# Side-chain replacements in a nanobody against CutA

The target is the divalent-cation tolerance protein CutA from an unclassified Nitrospira.

Target sequence: MDVDQGVRVVLVTASSQEEALLIGRCVVQKKLAACVTVVPNVTSIFQWEGTVCEEREWLLVMKSHADVYDALESEVQALHSYEVPEIIALSVMTGLSEYLAWVKAGTHGPD

Starting nanobody, numbered sequentially along the chain: EVQLVESGGRLVRTGGSLRLSCAASGRTSRIELMGWFRQAPGKEREVVAAIDWNSGSTWHADFVKGRFTISRDNAKNTVYLQMNSLKPEDTAVYYCAAFVSGDQPQSSKDYWGQGTQVTVSS

Structure prediction before any mutation:
């Protein structure tokens, strides 16, 4: 079961719950993602200017589709308060077929 | 160090209109996004509308779409919420928020006003 059906898991981080919920609600409302799961209180650890930094964030796990990915990326970028937000898309190798079909059906953009 | 001052909340009748204002001051150069949020008694705060500060692109929640419009005046660092066709369920404290980018990646800070009460009577 390694056929790419176009479903994408898109990972986005945000610095507050309110921003995470704004982004999640917006992309679902516009049918750019079928579902967004918000994971609160994650810690991001990274290097910046020679220092290891730690930041508390909210992780958005978006279930979307290749057909709308460019629009999704643009919308997240427009709503995000980071200058360069973390937006990473992953292919879905396999999954429950009814769920994958539901994701595709819900990611056509506005009716 | 961004300060937000809301104004315009008051009592109006069902079907009425109201315009909220939020003026931003202080270190406003790094504002990326501004928005209106509301909180009714016993409910969680919810986003009503947002505007990208640089492009002017807007978003409105479905429950206010067609009735409320967010807008901005860049010269005054001010955002507005035009509220039409008000319903009793719109009764809430309305908050203005600004989301400000930090210098390092994956950092930003949000600033909030004190809120302005909107009450819609039957």
């Amino acid at each position: 079961m390694d056929v790419d059906q176009g479903v994408r898991v898109v990972l986005v981080t945000a610095s507050s719950q309110e921003e995470a919920l704004l982004i999640g609600r917006c992309v679902v409302q516009k049918k750019l993602a079928a579902c967004v799961t918000v994971v609160p209180n994650v810690t991001s650890i990274f290097q910046w200017e020679g220092t290891v930094c730690e930041e508390r964030e909210w992780l958005l796990v978006m279930k979307s589709h290749a057909d709308v990915y460019d629009a999704l990326e643009s919308e997240v970028q427009a709503l995000h308060s980071y200058e360069v937000p973390e937006i990473i898309a992953l292919s879905v190798m396999t999954g429950l077929s009814e769920y994958l079909a539901w994701v595709k059906a819900g990611t056509h953009g506005p009716d | 160090e961004v300060q937000l001052v809301e104004s315009g909340g008051r009592l109006v009748r069902t079907g009425g209109s109201l315009r909220l204002s939020c003026a931003a001051s202080g270190r406003t150069s790094r504002i990326e996004l501004m928005g209106w949020f509301r909180q009714a008694p016993g409910k969680e705060r919810e986003v009503v509308a947002a505007i990208d500060w640089n492009s002017g692109s807007t978003w409105h929640a479905d429950f206010v779409k067609g009735r409320f419009t967010i807008s901005r005046d860049n010269a005054k660092n001010t955002v507005y919420l035009q509220m039409n066709s008000l319903k009793p369920e719109d009764t809430a404290v309305y908050y203005c928020a600004a989301f400000v980018s930090g210098d390092q990646p994956q950092s930003s800070k949000d600033y909030w006003g004190q809120g302005t009460q909107v009450t819609v009577s039957s």

All structures here, and all judgments of whether binding rises, falls or holds, are computed rather than measured.

## 1. Candidate D52V

With D52V in CDR2, predicted affinity rises. The binder's Asp52 rests against target Ala78, whereas valine reaches both Ala78 and Leu79 on the same helix. This nonpolar patch probably suits an uncharged side chain better than a carboxylate, which is costly to withdraw from water. Hydrogen bonds also shift elsewhere, so the gain may not be wholly local. Val52 enters the parent sequence, the best design so far, from which the next candidate is made and against which it is judged.

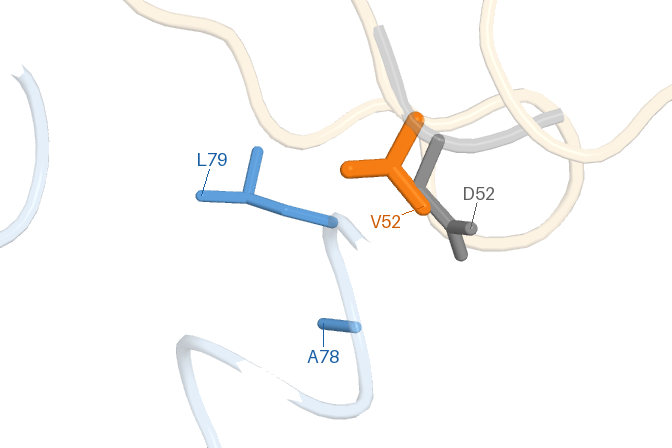
D52V beside target Ala78 and Leu79, with the old side chain in gray, the new one in orange and target residues in blue. In every panel, a dashed line is a polar contact in that particular model; only those that persist from model to model count as bonds in the text.

## 2. Candidate Q104W

The CDR3 replacement Q104W ranks far lower than the parent sequence. Gln104 lies against the aromatic strand residues Phe46 and Trp48 of the target, but with tryptophan the complex cannot be modelled reliably. Although another ring might seem a natural partner for these residues, the bulky indole may lack room where a slender glutamine fits. Gln104 stays.

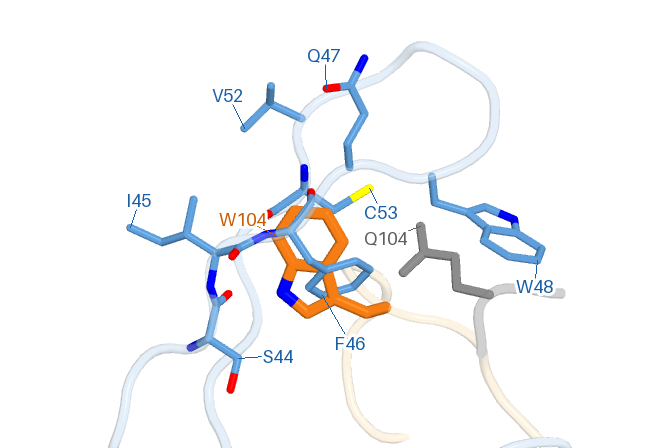
Q104W laid onto the parent's pose, with target Phe46, Trp48 and their neighbors.

## 3. Candidate E32K

Computed binding goes up sharply with E32K in CDR1. Both side chains lie against target Ser81, but the charge is reversed near target Glu83, which was close to the binder's Glu32 in the starting model. The binder's Ser101 also gains packing and a hydrogen bond with Glu83. A better electrostatic match to this acidic loop is the likely explanation, and Lys32 is carried forward.

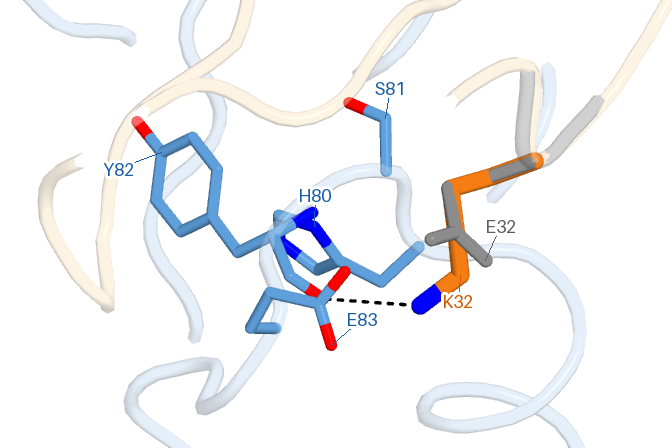
E32K beside target His80, Ser81, Tyr82 and Glu83.

## 4. Candidate S101D

S101D, in CDR3, is expected to hurt binding severely. Serine hydrogen-bonds to target Glu83. Aspartate still touches that residue, bonds to its backbone and reaches target Tyr82, but it also brings negative charges close together. Meanwhile the binder's Pro105 loses its backbone hydrogen bond to Glu83. Repulsion plausibly outweighs the added contacts, and the parent sequence keeps Ser101.

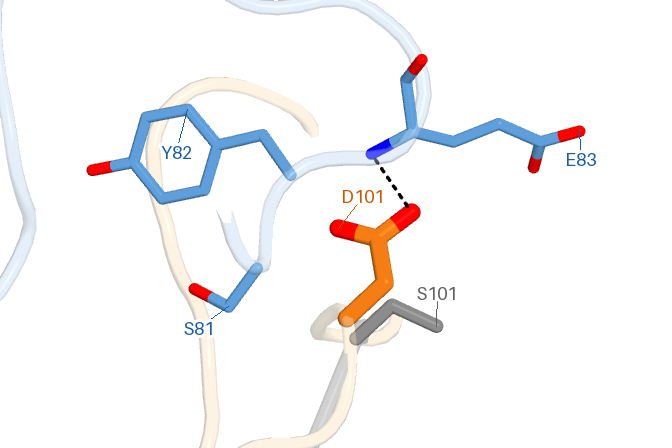
S101D with target Ser81, Tyr82 and Glu83.

## 5. Candidate V100Q

Predicted affinity falls with V100Q in CDR3. Valine and glutamine alike only graze target Ser81, so the contacts do not explain the loss. One possibility is that the branched valine helps hold the loop in shape. The replacement is dropped.

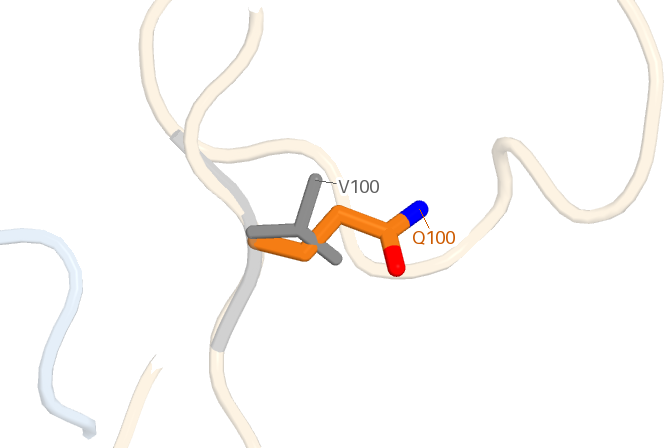
V100Q, with no target residue near enough to be drawn.

## 6. Candidate D103W

The candidate carrying D103W in CDR3 ranks lower. Aspartate has only marginal contact with target Trp48, and tryptophan, for all its size, does no more. Elsewhere the binder's Arg30 gains a salt bridge to target Glu83, while its Asp62 loses a backbone hydrogen bond to target Gln29. These mixed shifts offer no clear cause, and Asp103 is retained.

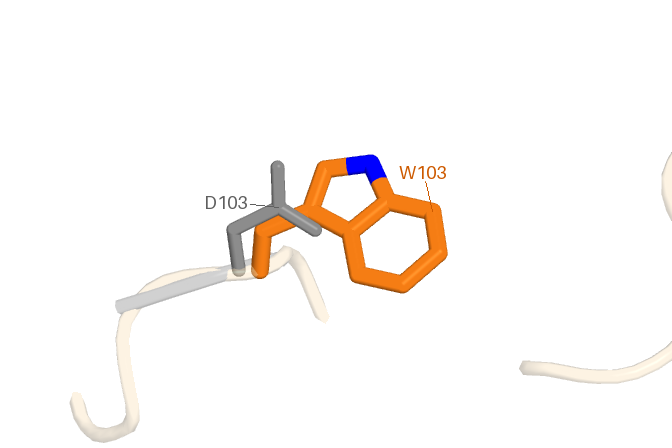
D103W, with no target residue within drawing range.

## 7. Candidate V52Y

V52Y leaves computed binding about where it was. In the current parent's model, Val52 only brushes target Ala78 and Leu79. Tyrosine lies against both and extends to target Glu75, with which it forms a hydrogen bond. However, the salt bridge from the binder's framework Arg45 to target Glu18 disappears. Gains and losses may cancel, and Val52 remains.

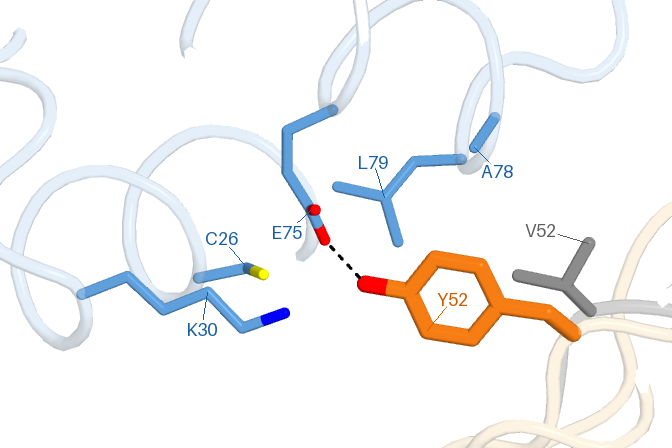
V52Y among target Cys26, Lys30, Glu75, Ala78 and Leu79.

## 8. Candidate V52D

When V52D restores the starting residue, computed binding goes down. Aspartate sits against target Ala78, again placing a charge beside a nonpolar stretch of helix. The result agrees with the first candidate and shows that the predicted preference for valine persists with the binder's Lys32 present. Valine is kept.

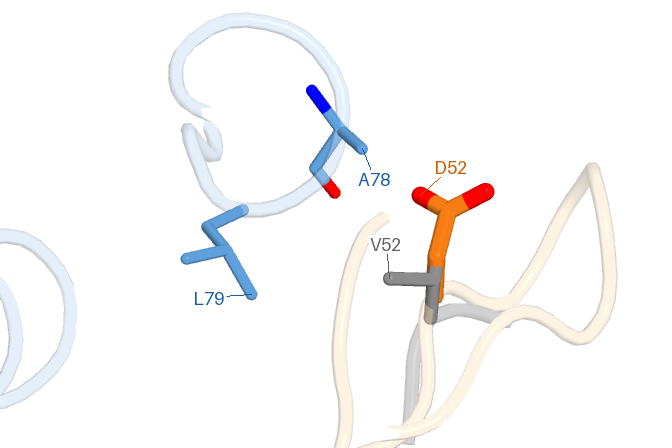
V52D next to target Ala78 and Leu79.

## 9. Candidate F99T

Predicted affinity falls steeply with F99T in CDR3. The phenylalanine ring leans on Glu19 in a target helix, while the threonine candidate yields no dependable binding geometry. Even a charged residue such as glutamate offers methylene groups for a ring to cover, and threonine is probably too short to supply that packing. Phe99 stays in the parent sequence.

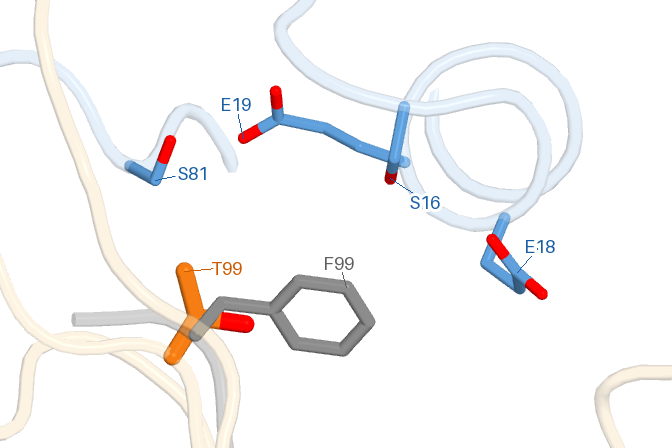
F99T with target Ser16, Glu18, Glu19 and Ser81.

## 10. Candidate S108V

S108V, also in CDR3, ranks far below the parent sequence. Ser108 hydrogen-bonds to target Ser15 and Ser81 and nestles against Ser81 and Tyr82. With valine, the nanobody cannot be placed on the target with any certainty. A branched side chain may be too wide for this gap between target loops, and the replacement is discarded.

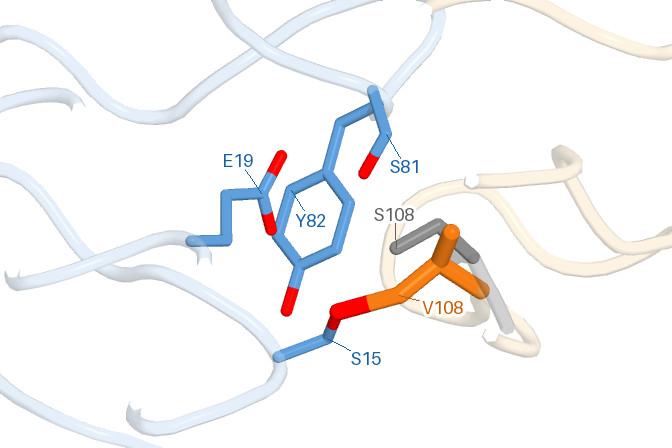
S108V amid target Ser15, Glu19, Ser81 and Tyr82.

## 11. Candidate S108G

S108G is expected to help binding. Glycine gives up the serine's hydrogen bonds and makes little contact with target Ser15, Ser81 or Tyr82. Other binder residues gain, however: Lys32 bonds to the backbone of target His80, Asp110 bonds to target Ser16, and Phe37 meets target Leu22.

The order of glycine, then serine, then valine suggests that small size matters more here than hydrogen bonding. Removing the side chain, or freeing the backbone, may let the surrounding interface settle. Gly108 joins the parent sequence.

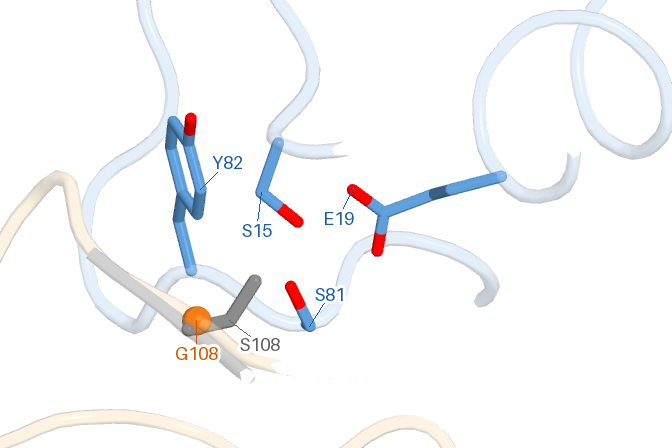
S108G amid target Ser15, Glu19, Ser81 and Tyr82.

## 12. Candidate F99H

Computed binding goes down with F99H. In this parent, Phe99 covers target Glu19 and Leu22, whereas histidine keeps only Glu19. The binder's Phe37 also loses touch with Leu22, though its Trp59 gains that contact. Taken with the larger loss for threonine, this suggests that a smaller, more polar ring is only a partial substitute for a hydrophobic one. Phenylalanine is retained.

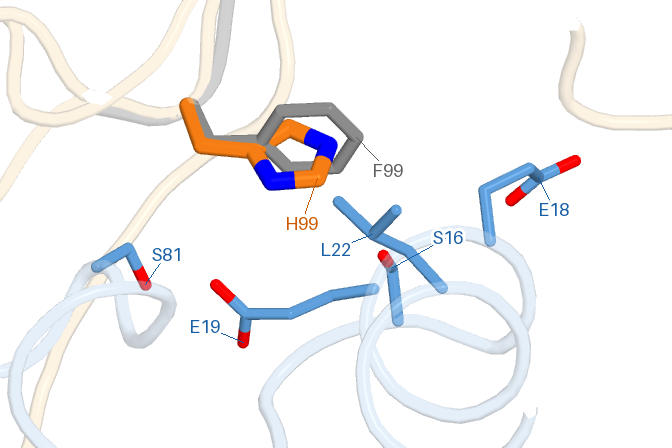
F99H with target Ser16, Glu18, Glu19, Leu22 and Ser81.

## 13. Candidate Q106R

Predicted affinity is essentially unchanged by Q106R in CDR3. Glutamine lies along target Tyr82 and Val84 and hydrogen-bonds to the Val84 backbone, while arginine only skims these residues. Either those contacts contribute little, or a positive charge near the acidic target loop makes up for them. The comparison cannot separate these readings, and Gln106 stays.

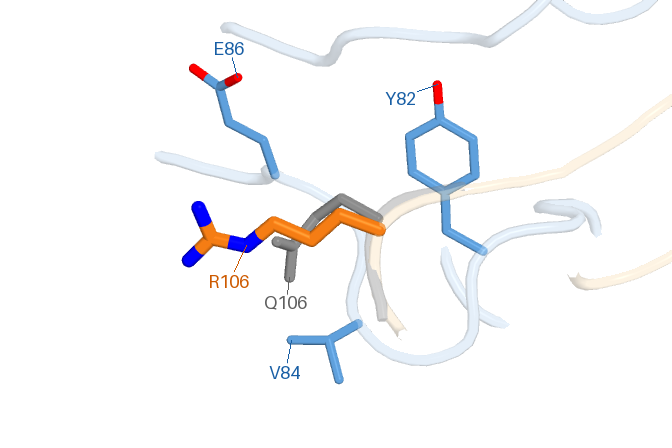
Q106R beside target Tyr82, Val84 and Glu86.

## 14. Candidate S107G

The CDR3 replacement S107G ranks about level with the parent sequence. Neither residue makes more than glancing contact with target Ser81 and Tyr82. Unlike its neighbor at binder position 108, this serine apparently causes no strain for glycine to relieve. It is left in place.

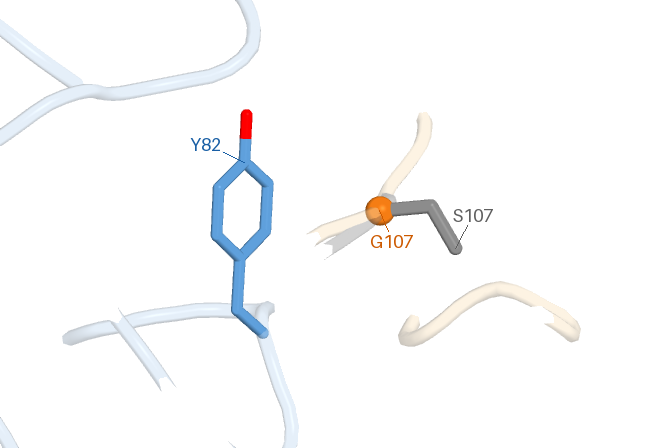
S107G near target Tyr82.

## 15. Candidate V52I

V52I is expected neither to help nor to hurt. Valine now rests on target Ala78, and the extra carbon of isoleucine extends the contact to Leu79. Both are branched aliphatic residues, and valine seems already to provide what this patch rewards. The parent sequence is unchanged.

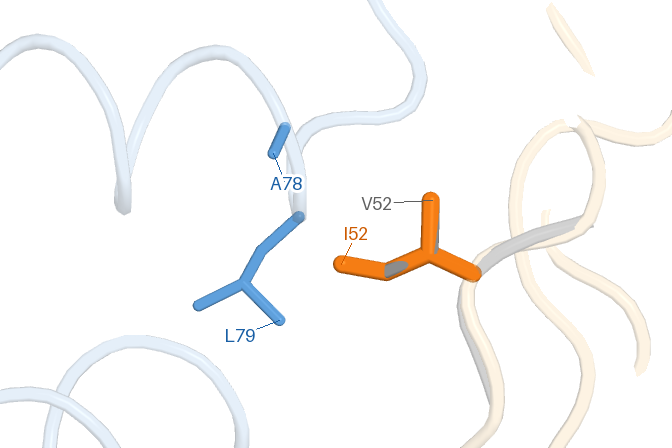
V52I alongside target Ala78 and Leu79.

## 16. Candidate V52F

With V52F, predicted affinity falls. Phenylalanine reaches target Leu79 as well as Ala78, but contacts shift elsewhere: target Leu22 trades the binder's Phe37 for Trp59, and the binder's Gln106 loses its packing against target Val84. A rigid ring may disturb the wider fit, a cost that tyrosine perhaps offset through its hydrogen bond to target Glu75, although it was tried in an earlier parent. Val52 is kept.

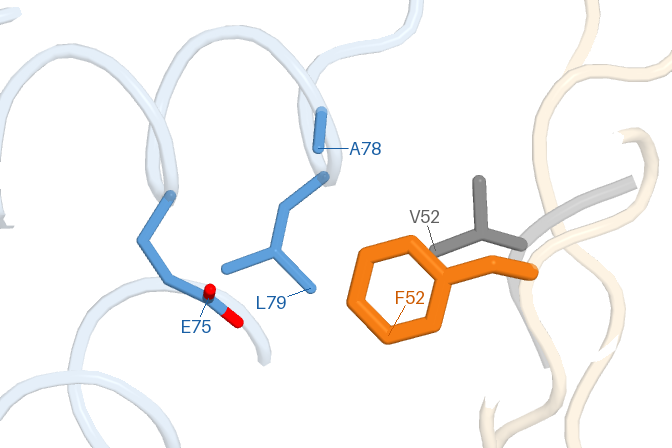
V52F with target Glu75, Ala78 and Leu79.

## 17. Candidate D103E

Computed binding holds steady with D103E. Glutamate preserves the charge and adds length, yet like aspartate it scarcely reaches target Trp48. A conservative change at the edge of the interface appears to matter little, and it is not adopted.

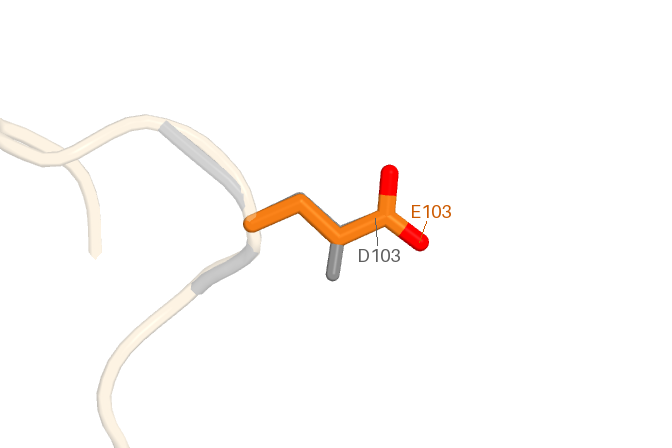
D103E, with no target residue close enough to show.

## The final design and what the target favors

The best design overall is candidate 11, which combines E32K, D52V and S108G. It ranks far higher than the starting nanobody, and its interface is predicted with confidence.

Final sequence: EVQLVESGGRLVRTGGSLRLSCAASGRTSRIKLMGWFRQAPGKEREVVAAIVWNSGSTWHADFVKGRFTISRDNAKNTVYLQMNSLKPEDTAVYYCAAFVSGDQPQSGKDYWGQGTQVTVSS

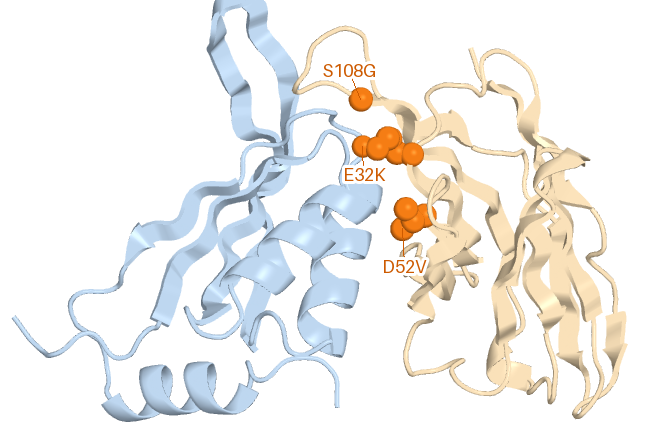
The whole final complex, with the target in pale blue, the binder in pale orange and the side chains that differ from the start as orange spheres.

The predictions favor a binder that covers the target's helices with largely nonpolar side chains. Binder Leu33, Phe37, Val47 and Phe99 gather around target Leu22, and binder Trp59 lies across target Arg25, Cys26 and Gln29. Polar contacts flank this patch, with binder Arg45 pairing with target Glu18, and binder His60 and Asp62 bonding to target Gln29. Of these positions only 99 is varied, and there phenylalanine outranks both histidine and threonine. Binder position 52, facing target Ala78 and Leu79, does well with valine or isoleucine and tolerates tyrosine.

Along the target loop from His80 to Glu86, the predictions favor lysine at binder position 32, a neutral hydrogen-bonding serine at 101 and glycine at 108. Binder Pro105 joins this loop through backbone hydrogen bonds, while the slender Gln104 lies on target Phe46 and Trp48. Binder positions 106 and 107 accept the replacements tried without benefit.

The models disfavor acidic binder residues at 32 and 101 near target Glu83, aspartate or phenylalanine at 52, tryptophan at 103 or 104, and the added bulk of valine at 108. They also prefer valine to glutamine at 100, despite its minimal contact. On this surface, matching charge and size appears to count for more than adding contacts.